Researcher: A tyrosine on a loop of the target, a fimbrial adhesin protein from Xenorhabdus budapestensis, meets both CDR2 and the framework of this nanobody.

Target: MLVNMGEIRASEFRGINSTAGTKDFRLEFDCDPNAKVNIILDGRPAKSGINNIWALDYNSDNVTETGIGLQILFYNQLVEIRKPIKANAKYVTHFSFPLRARYIQTHPRITPGKADVTTTITLTYE

Starting nanobody: DVQLQASGGGSVQAGGSLRLSCVASQNLDRFYGLGWYRQVPGSQRERVALITHFGDKYAGSVEGRFTISRDNAKNSIYLQMNNLKPEDSAVYYCRAEDFSEYWGQGTQVTVSS

In silico complex, binder last:
């Protein structure tokens, strides 16, 4: 699945922990009736010990850190890397989770470049 | 554009029952939160019952008396209200949520002692 974040200008950030570039998307999957499902979003954290900011993917234009990372929100709460989101298929066998992706400033200075992020999604049954 | 139409309100004696219905203009699977709220004049809307992907939730004051349910084929949610009390008198609103929240127009429930 590909989420197009568009172009984000450095002037949209107002310092460390400011955010910009919010995009809505849906995570959709099917499951067995009455299943209890864990949804795990995994990837490379922007800093060791911080589990709510994804690091940008490496590329030839971003040899060093750009000063931003990515956050994902569910129900306006931050999704944590590798922390299960629990779902219950009591009423549905097709889920459509409304998620938000946004950039967050992690350093005082931001450098231009590509801001792609790879997230691995794992579904497990309980 | 999401539209919700609530119905089933009315007047009933204490100890009686009512069933509220809410029909959505969209498939219910798009929403992660579906529920009923109520409001008396001069107060904030309070949550009564909620269906989420995490399970069903009830306000403590209605637990054991009210049951929320849904019928996906009819794009509808319901509130079965049993053993009604005068303090249950309110305007009842259905609510659906995805990236935004959507509210139905209210339906009046009046419980006389």
């Amino acid at each position: 699945m590909l989420v197009n974040m568009g172009e984000i200008r450095a002037s949209e950030f107002r310092g460390i922990n400011s955010t910009a570039g919010t995009k809505d998307f849906r995570l959709e999957f099917d499951c067995d009736p009455n299943a209890k499902v864990n949804i795990i979003l995994d990837g490379r954290p922007a800093k060791s010990g911080i589990n709510n900011i994804w690091a940008l993917d490496y590329n030839s234009d971003n040899v060093t850190e750009t000063g931003i990372g990515l956050q994902i929100l569910f129900y306006n709460q931050l999704v944590e890397i590798r922390k299960p989101i629990k779902a219950n298929a009591k009423y549905v066998t097709h889920f459509s989770f409304p998620l938000r992706a946004r950039y967050i400033q992690t350093h005082p200075r931001i450098t231009p470049g590509k801001a792609d992020v790879t997230t691995t999604i794992t579904l497990t049954y309980e | 554009d999401v539209q919700l139409q609530a119905s089933g309100g009315g007047s009933v004696q204490a100890g009686g029952s009512l069933r509220l219905s809410c029909v959505a203009s969209q498939n219910l699977d798009r929403f992660y939160g579906l529920g009923w709220y109520r409001q008396v004049p001069g107060s904030q809307r309070e949550r009564v019952a909620l269906i989420t992907h995490f399970g069903d939730k009830y306000a403590g004051s209605v637990e054991g008396r009210f049951t929320i349910s849904r019928d996906n084929a009819k794009n509808s949610i319901y509130l079965q209200m049993n053993n009604l009390k005068p303090e249950d008198s309110a305007v009842y609103y259905c609510r659906a949520e995805d990236f935004s929240e959507y509210w139905g127009q209210g339906t009046q429930v009046t419980v006389s002692s």

What surrounds that tyrosine?

Modeller: It is Y91, numbering each chain sequentially rather than by an antibody scheme. The site also includes the target's aromatic F74, Y75, F95 and F97 and positively charged R26, K90 and R100. Nothing here is measured: structures and binding outcomes alike are computed.

Researcher: In the binder's CDR1, D29 grazes target V92 and S96. What does D29L do?

Modeller: The mutant is predicted to bind more weakly, so the start remains the running best. No reliable pose emerges, leaving the cause unclear.

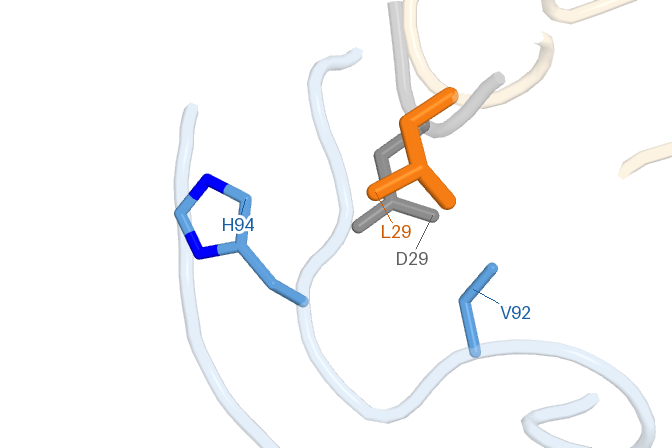
D29L beside target V92 and H94, with the old side chain gray, the new one orange and target residues blue. Throughout, dashed lines are the polar contacts of just the one model drawn; only those that persist from model to model count as bonds in the text.

Researcher: And D29S/E97L/S100D? In CDR3, E97 hydrogen-bonds to target Y75, while S100 has no steady partner.

Modeller: Predicted binding is far tighter, making this the running best. S29 skims target S96, L97 rests against Y75, and D100 forms a salt bridge with target R100. The charge pairing plausibly helps, though no replacement is isolated.

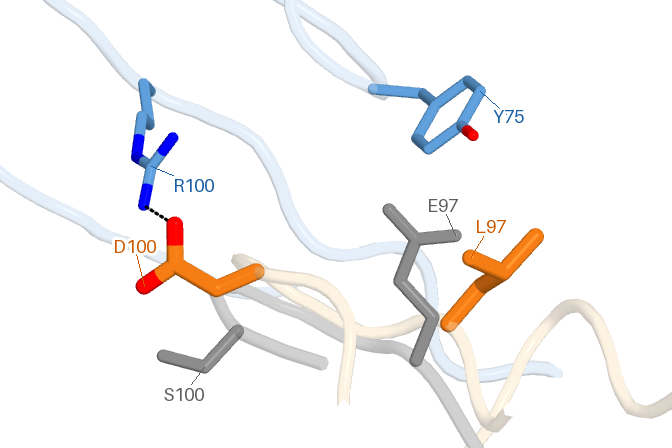
E97L and S100D with target Y75 and R100.

Researcher: What about L97Y, at that contact with target Y75?

Modeller: It is predicted to bind far more weakly and is dropped. Y97 still meets Y75, but binder F54 loses target F74 and F97. The bulkier ring may shift the binder away from that hydrophobic patch.

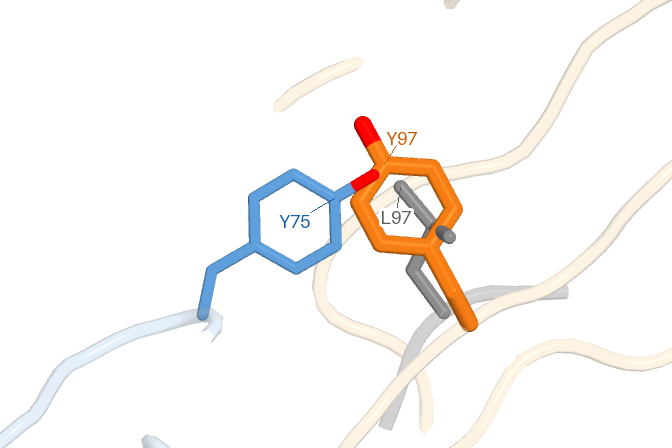
L97Y with target Y75.

Researcher: Consider S29D/L97F/F99T. S29 grazes target S96, L97 meets Y75, and CDR3's F99 lies across D24, F25, R26, P98 and L99.

Modeller: Far weaker binding is predicted, so the running best stands. There is no trustworthy pose. Losing F99's broad contact or putting a ring at 97 could each contribute.

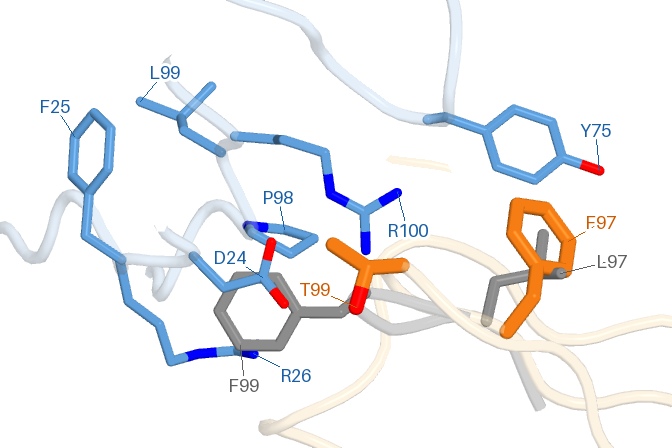
F99T and L97F with target D24, F25, R26, Y75, P98, L99 and R100.

Researcher: CDR2's H53 touches target F95 and F97 and makes a backbone hydrogen bond with N88. How does H53Y fare?

Modeller: It becomes the running best, predicted to bind more tightly. Y53 keeps those contacts, reaches target V92 and S96, and hydrogen-bonds to the S96 backbone. The longer side chain probably fits this strand more fully.

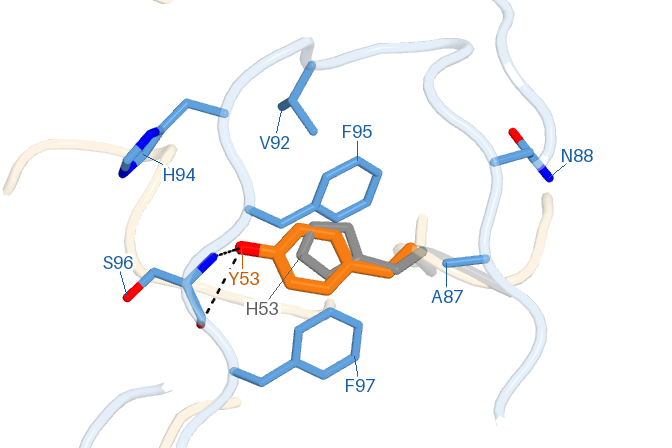
H53Y with target N88, V92, F95, S96 and F97.

Researcher: Take Y32E/Y53F/D56E. CDR1's Y32 touches target F74 and P98, Y53 lines that strand, and CDR2's D56 engages K90 and Y91.

Modeller: This mutant is predicted to bind far more weakly and is set aside. E32 moves to target Y75, F53 lacks the S96 bond, and E56 keeps its polar links but no longer lies against Y91. Binder F54 also loses F74, I85 and F97. Disrupted hydrophobic contact is a likely cause, without a single identifiable culprit.

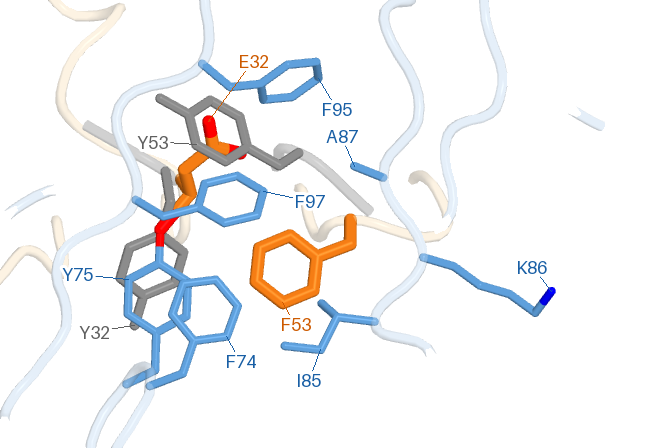
Y53F and Y32E with target F74, Y75, F95 and F97.

Researcher: CDR3's E101 has no steady target contact. Does E101D matter?

Modeller: Predicted binding is about the same, so E101 stays. D101 gains a hydrogen bond to target Y75, which may merely replace bonds to water.

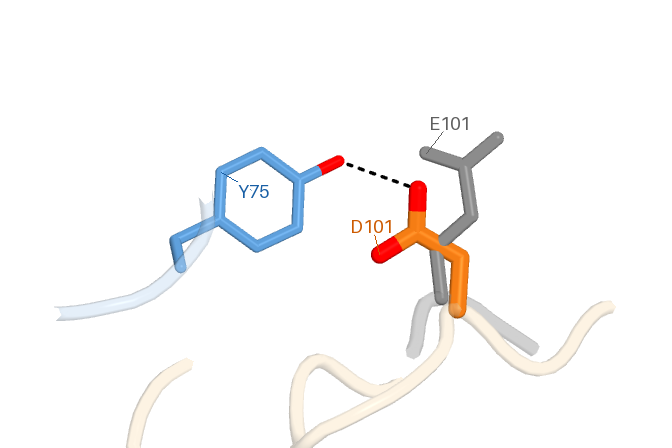
E101D with target Y75.

Researcher: What about Y32L, where the ring meets target F74 and P98?

Modeller: Little change in binding is predicted, and Y32 is retained. L32 keeps P98 and trades F74 for target F97, apparently a comparable hydrophobic contact.

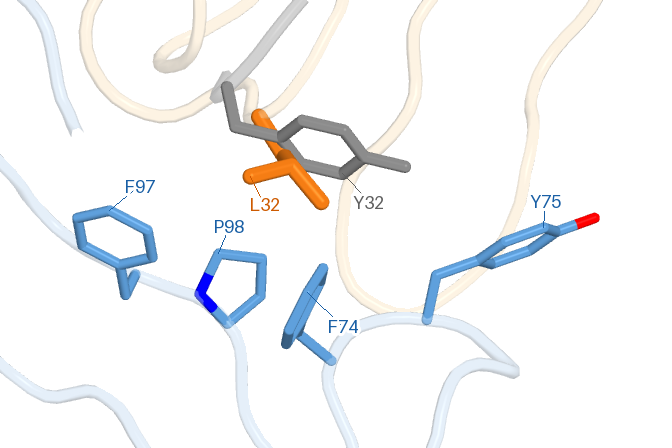
Y32L with target F74, Y75, F97 and P98.

Researcher: And Y32R/I51V/F54H? Besides Y32's contacts, CDR2's I51 touches target Y91, and F54 touches F74, I85, A87 and F97.

Modeller: The running best holds, as this is predicted to bind far more weakly. No dependable pose is found. Charged or polar side chains may suit that hydrophobic patch poorly, but the replacements cannot be separated.

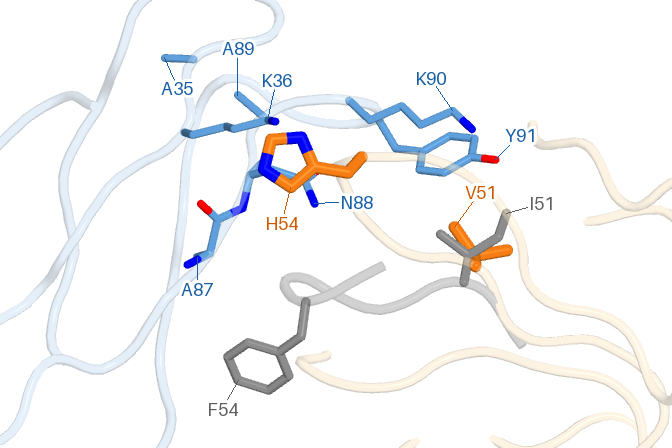
F54H and I51V, laid onto the earlier design's pose, with target A87, N88, K90 and Y91.

Researcher: Y53 spans target V92, F95, S96 and F97. What happens with Y53W?

Modeller: Binding is predicted to be essentially unchanged, so Y53 remains. W53 adds target P98 but loses the hydrogen bond to S96, and these effects may cancel.

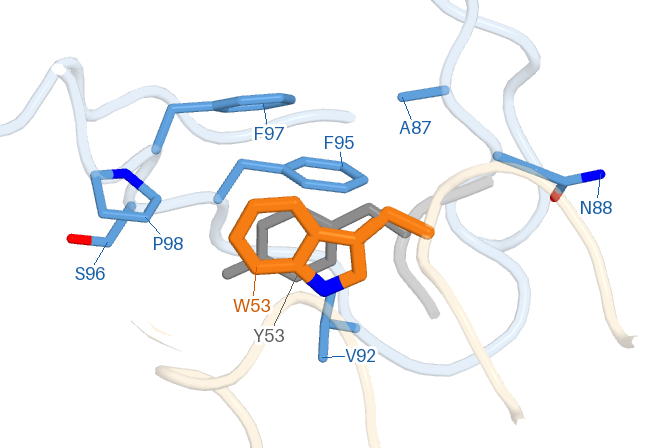
Y53W with target V92, F95, S96, F97 and P98.

Researcher: How about S29T/I51V/F99E? S29 brushes target H94 and S96, I51 meets Y91, and F99 covers the strands around R26 and P98.

Modeller: It is predicted to bind far more weakly and is discarded. T29 and V51 keep similar contacts, whereas E99 only skims target R26, P98 and R100. Losing the ring is the likeliest explanation, even with arginines nearby to attract glutamate.

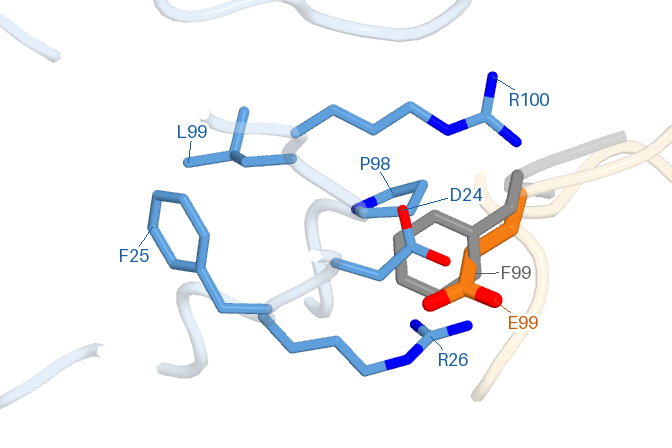
F99E with target D24, F25, R26, P98, L99 and R100.

Researcher: And S29D alone, at that light contact with target H94 and S96?

Modeller: The prediction is roughly level binding, so S29 stays. D29 lies against target V92, suggesting this position accepts varied side chains here.

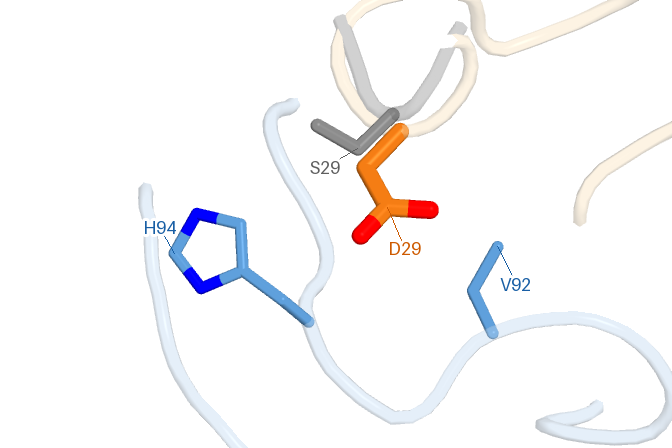
S29D with target V92 and H94.

Researcher: Consider S29L/K57E/D100E. S29 has that same light contact, CDR2's K57 has no steady partner, and D100 pairs with target R100.

Modeller: Tighter binding is predicted, and this becomes the running best. L29 meets target V92, E57 stays unengaged, and E100 keeps the salt bridge, while binder F99 gains contact with R100. The credit is uncertain, especially since leucine at 29 was unfavorable in the starting design.

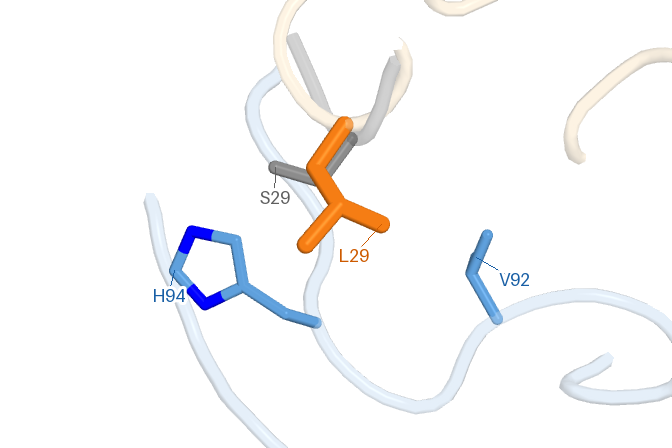
S29L with target V92 and H94.

Researcher: Y32 still touches target F74 and P98. What does Y32V do?

Modeller: It is predicted to bind more weakly and is not kept. V32 touches both and adds target F97, so the contacts don't explain the loss. Valine may fill the space less well than leucine or a ring.

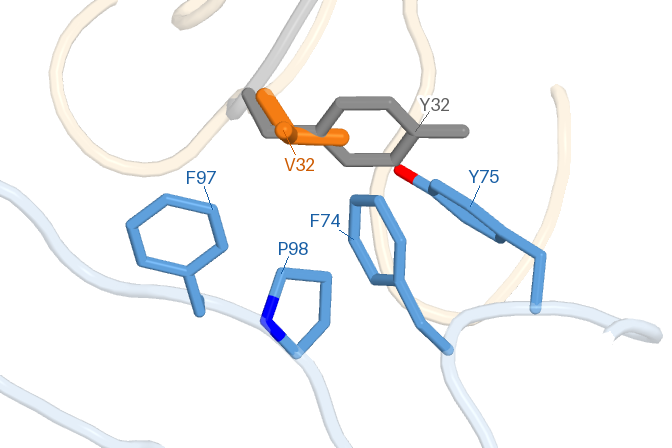
Y32V with target F74, Y75, F97 and P98.

Researcher: What of Y53A/F54D/G55L in CDR2? Y53 lines the S96 strand, F54 meets target F74, I85 and F97, and G55 grazes N88.

Modeller: Weaker binding is predicted, leaving the running best unchanged. A53 keeps the N88 backbone bond but loses V92 and S96. D54 touches K86 instead of the hydrophobic patch, and L55 finds no steady partner. Removing the rings probably costs buried surface.

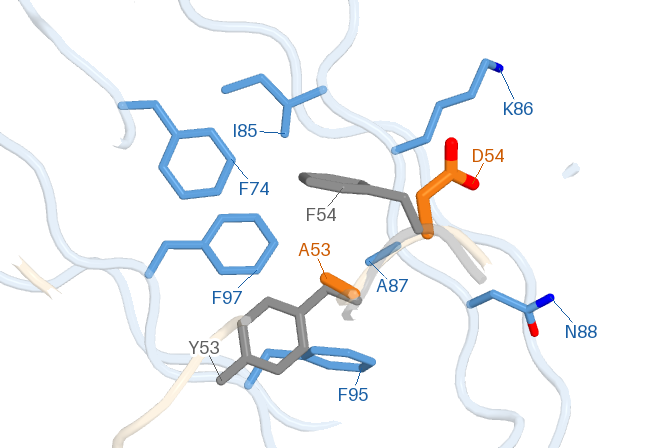
Y53A and F54D with target F74, I85, K86, N88, F95 and F97.

Researcher: And Y32F, again beside target F74 and P98?

Modeller: This mutant is predicted to bind more tightly and takes over as the running best. F32 keeps both contacts and adds target Y75. Shedding the hydroxyl may let the ring settle better among these aromatics.

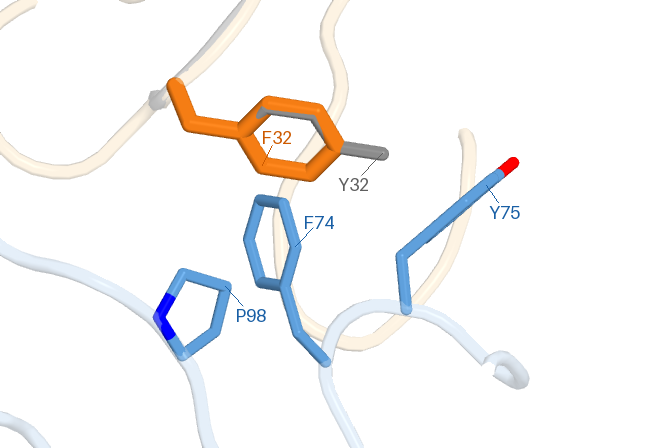
Y32F with target F74, Y75 and P98.

Researcher: CDR3's D98 forms a salt bridge with target R26. What about D98V?

Modeller: Far weaker binding is predicted, so D98 stays. V98 touches target P98 but cannot pair with R26. That lost bridge probably matters, particularly with the binder's positive R30 close to R26.

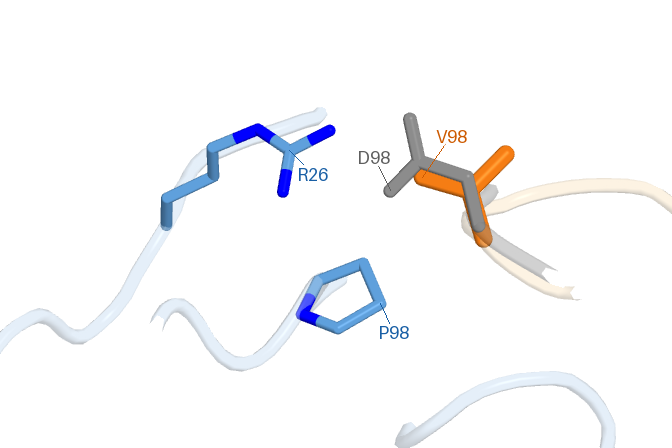
D98V with target R26 and P98.

Researcher: Which design is best overall?

Modeller: The one carrying D29L/Y32F/H53Y/K57E/E97L/S100E relative to the start. It is predicted to bind far more tightly, with a confidently modelled interface.

Final nanobody: DVQLQASGGGSVQAGGSLRLSCVASQNLLRFFGLGWYRQVPGSQRERVALITYFGDEYAGSVEGRFTISRDNAKNSIYLQMNNLKPEDSAVYYCRALDFEEYWGQGTQVTVSS

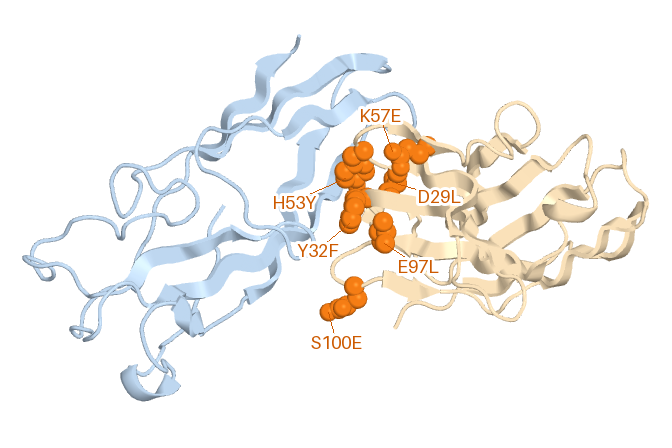
The whole final complex, target pale blue and binder pale orange, with side chains that differ from the start as orange spheres.

Researcher: What does this target want from a binder?

Modeller: The predictions favor hydrophobic rings supported by acidic side chains. Binder position 32 does best with phenylalanine against target F74, Y75 and P98, and position 53 with tyrosine or tryptophan along F95 to F97. Binder F54 covers target F74, I85 and F97, and F99 covers the strands around R26 and P98, though both are only replaced in combinations.

Aspartate at binder 98 pairs with target R26, and an acid at 100 pairs with R100. Binder I51, D56 and framework R70 gather around target Y91, with D56 also bridging to K90. Position 29 depends on context.

The predictions argue against valine at 32, an aromatic ring at 97 and losing the charge at 98. Less directly, they also discourage polar or charged replacements for the rings at 32, 54 and 99.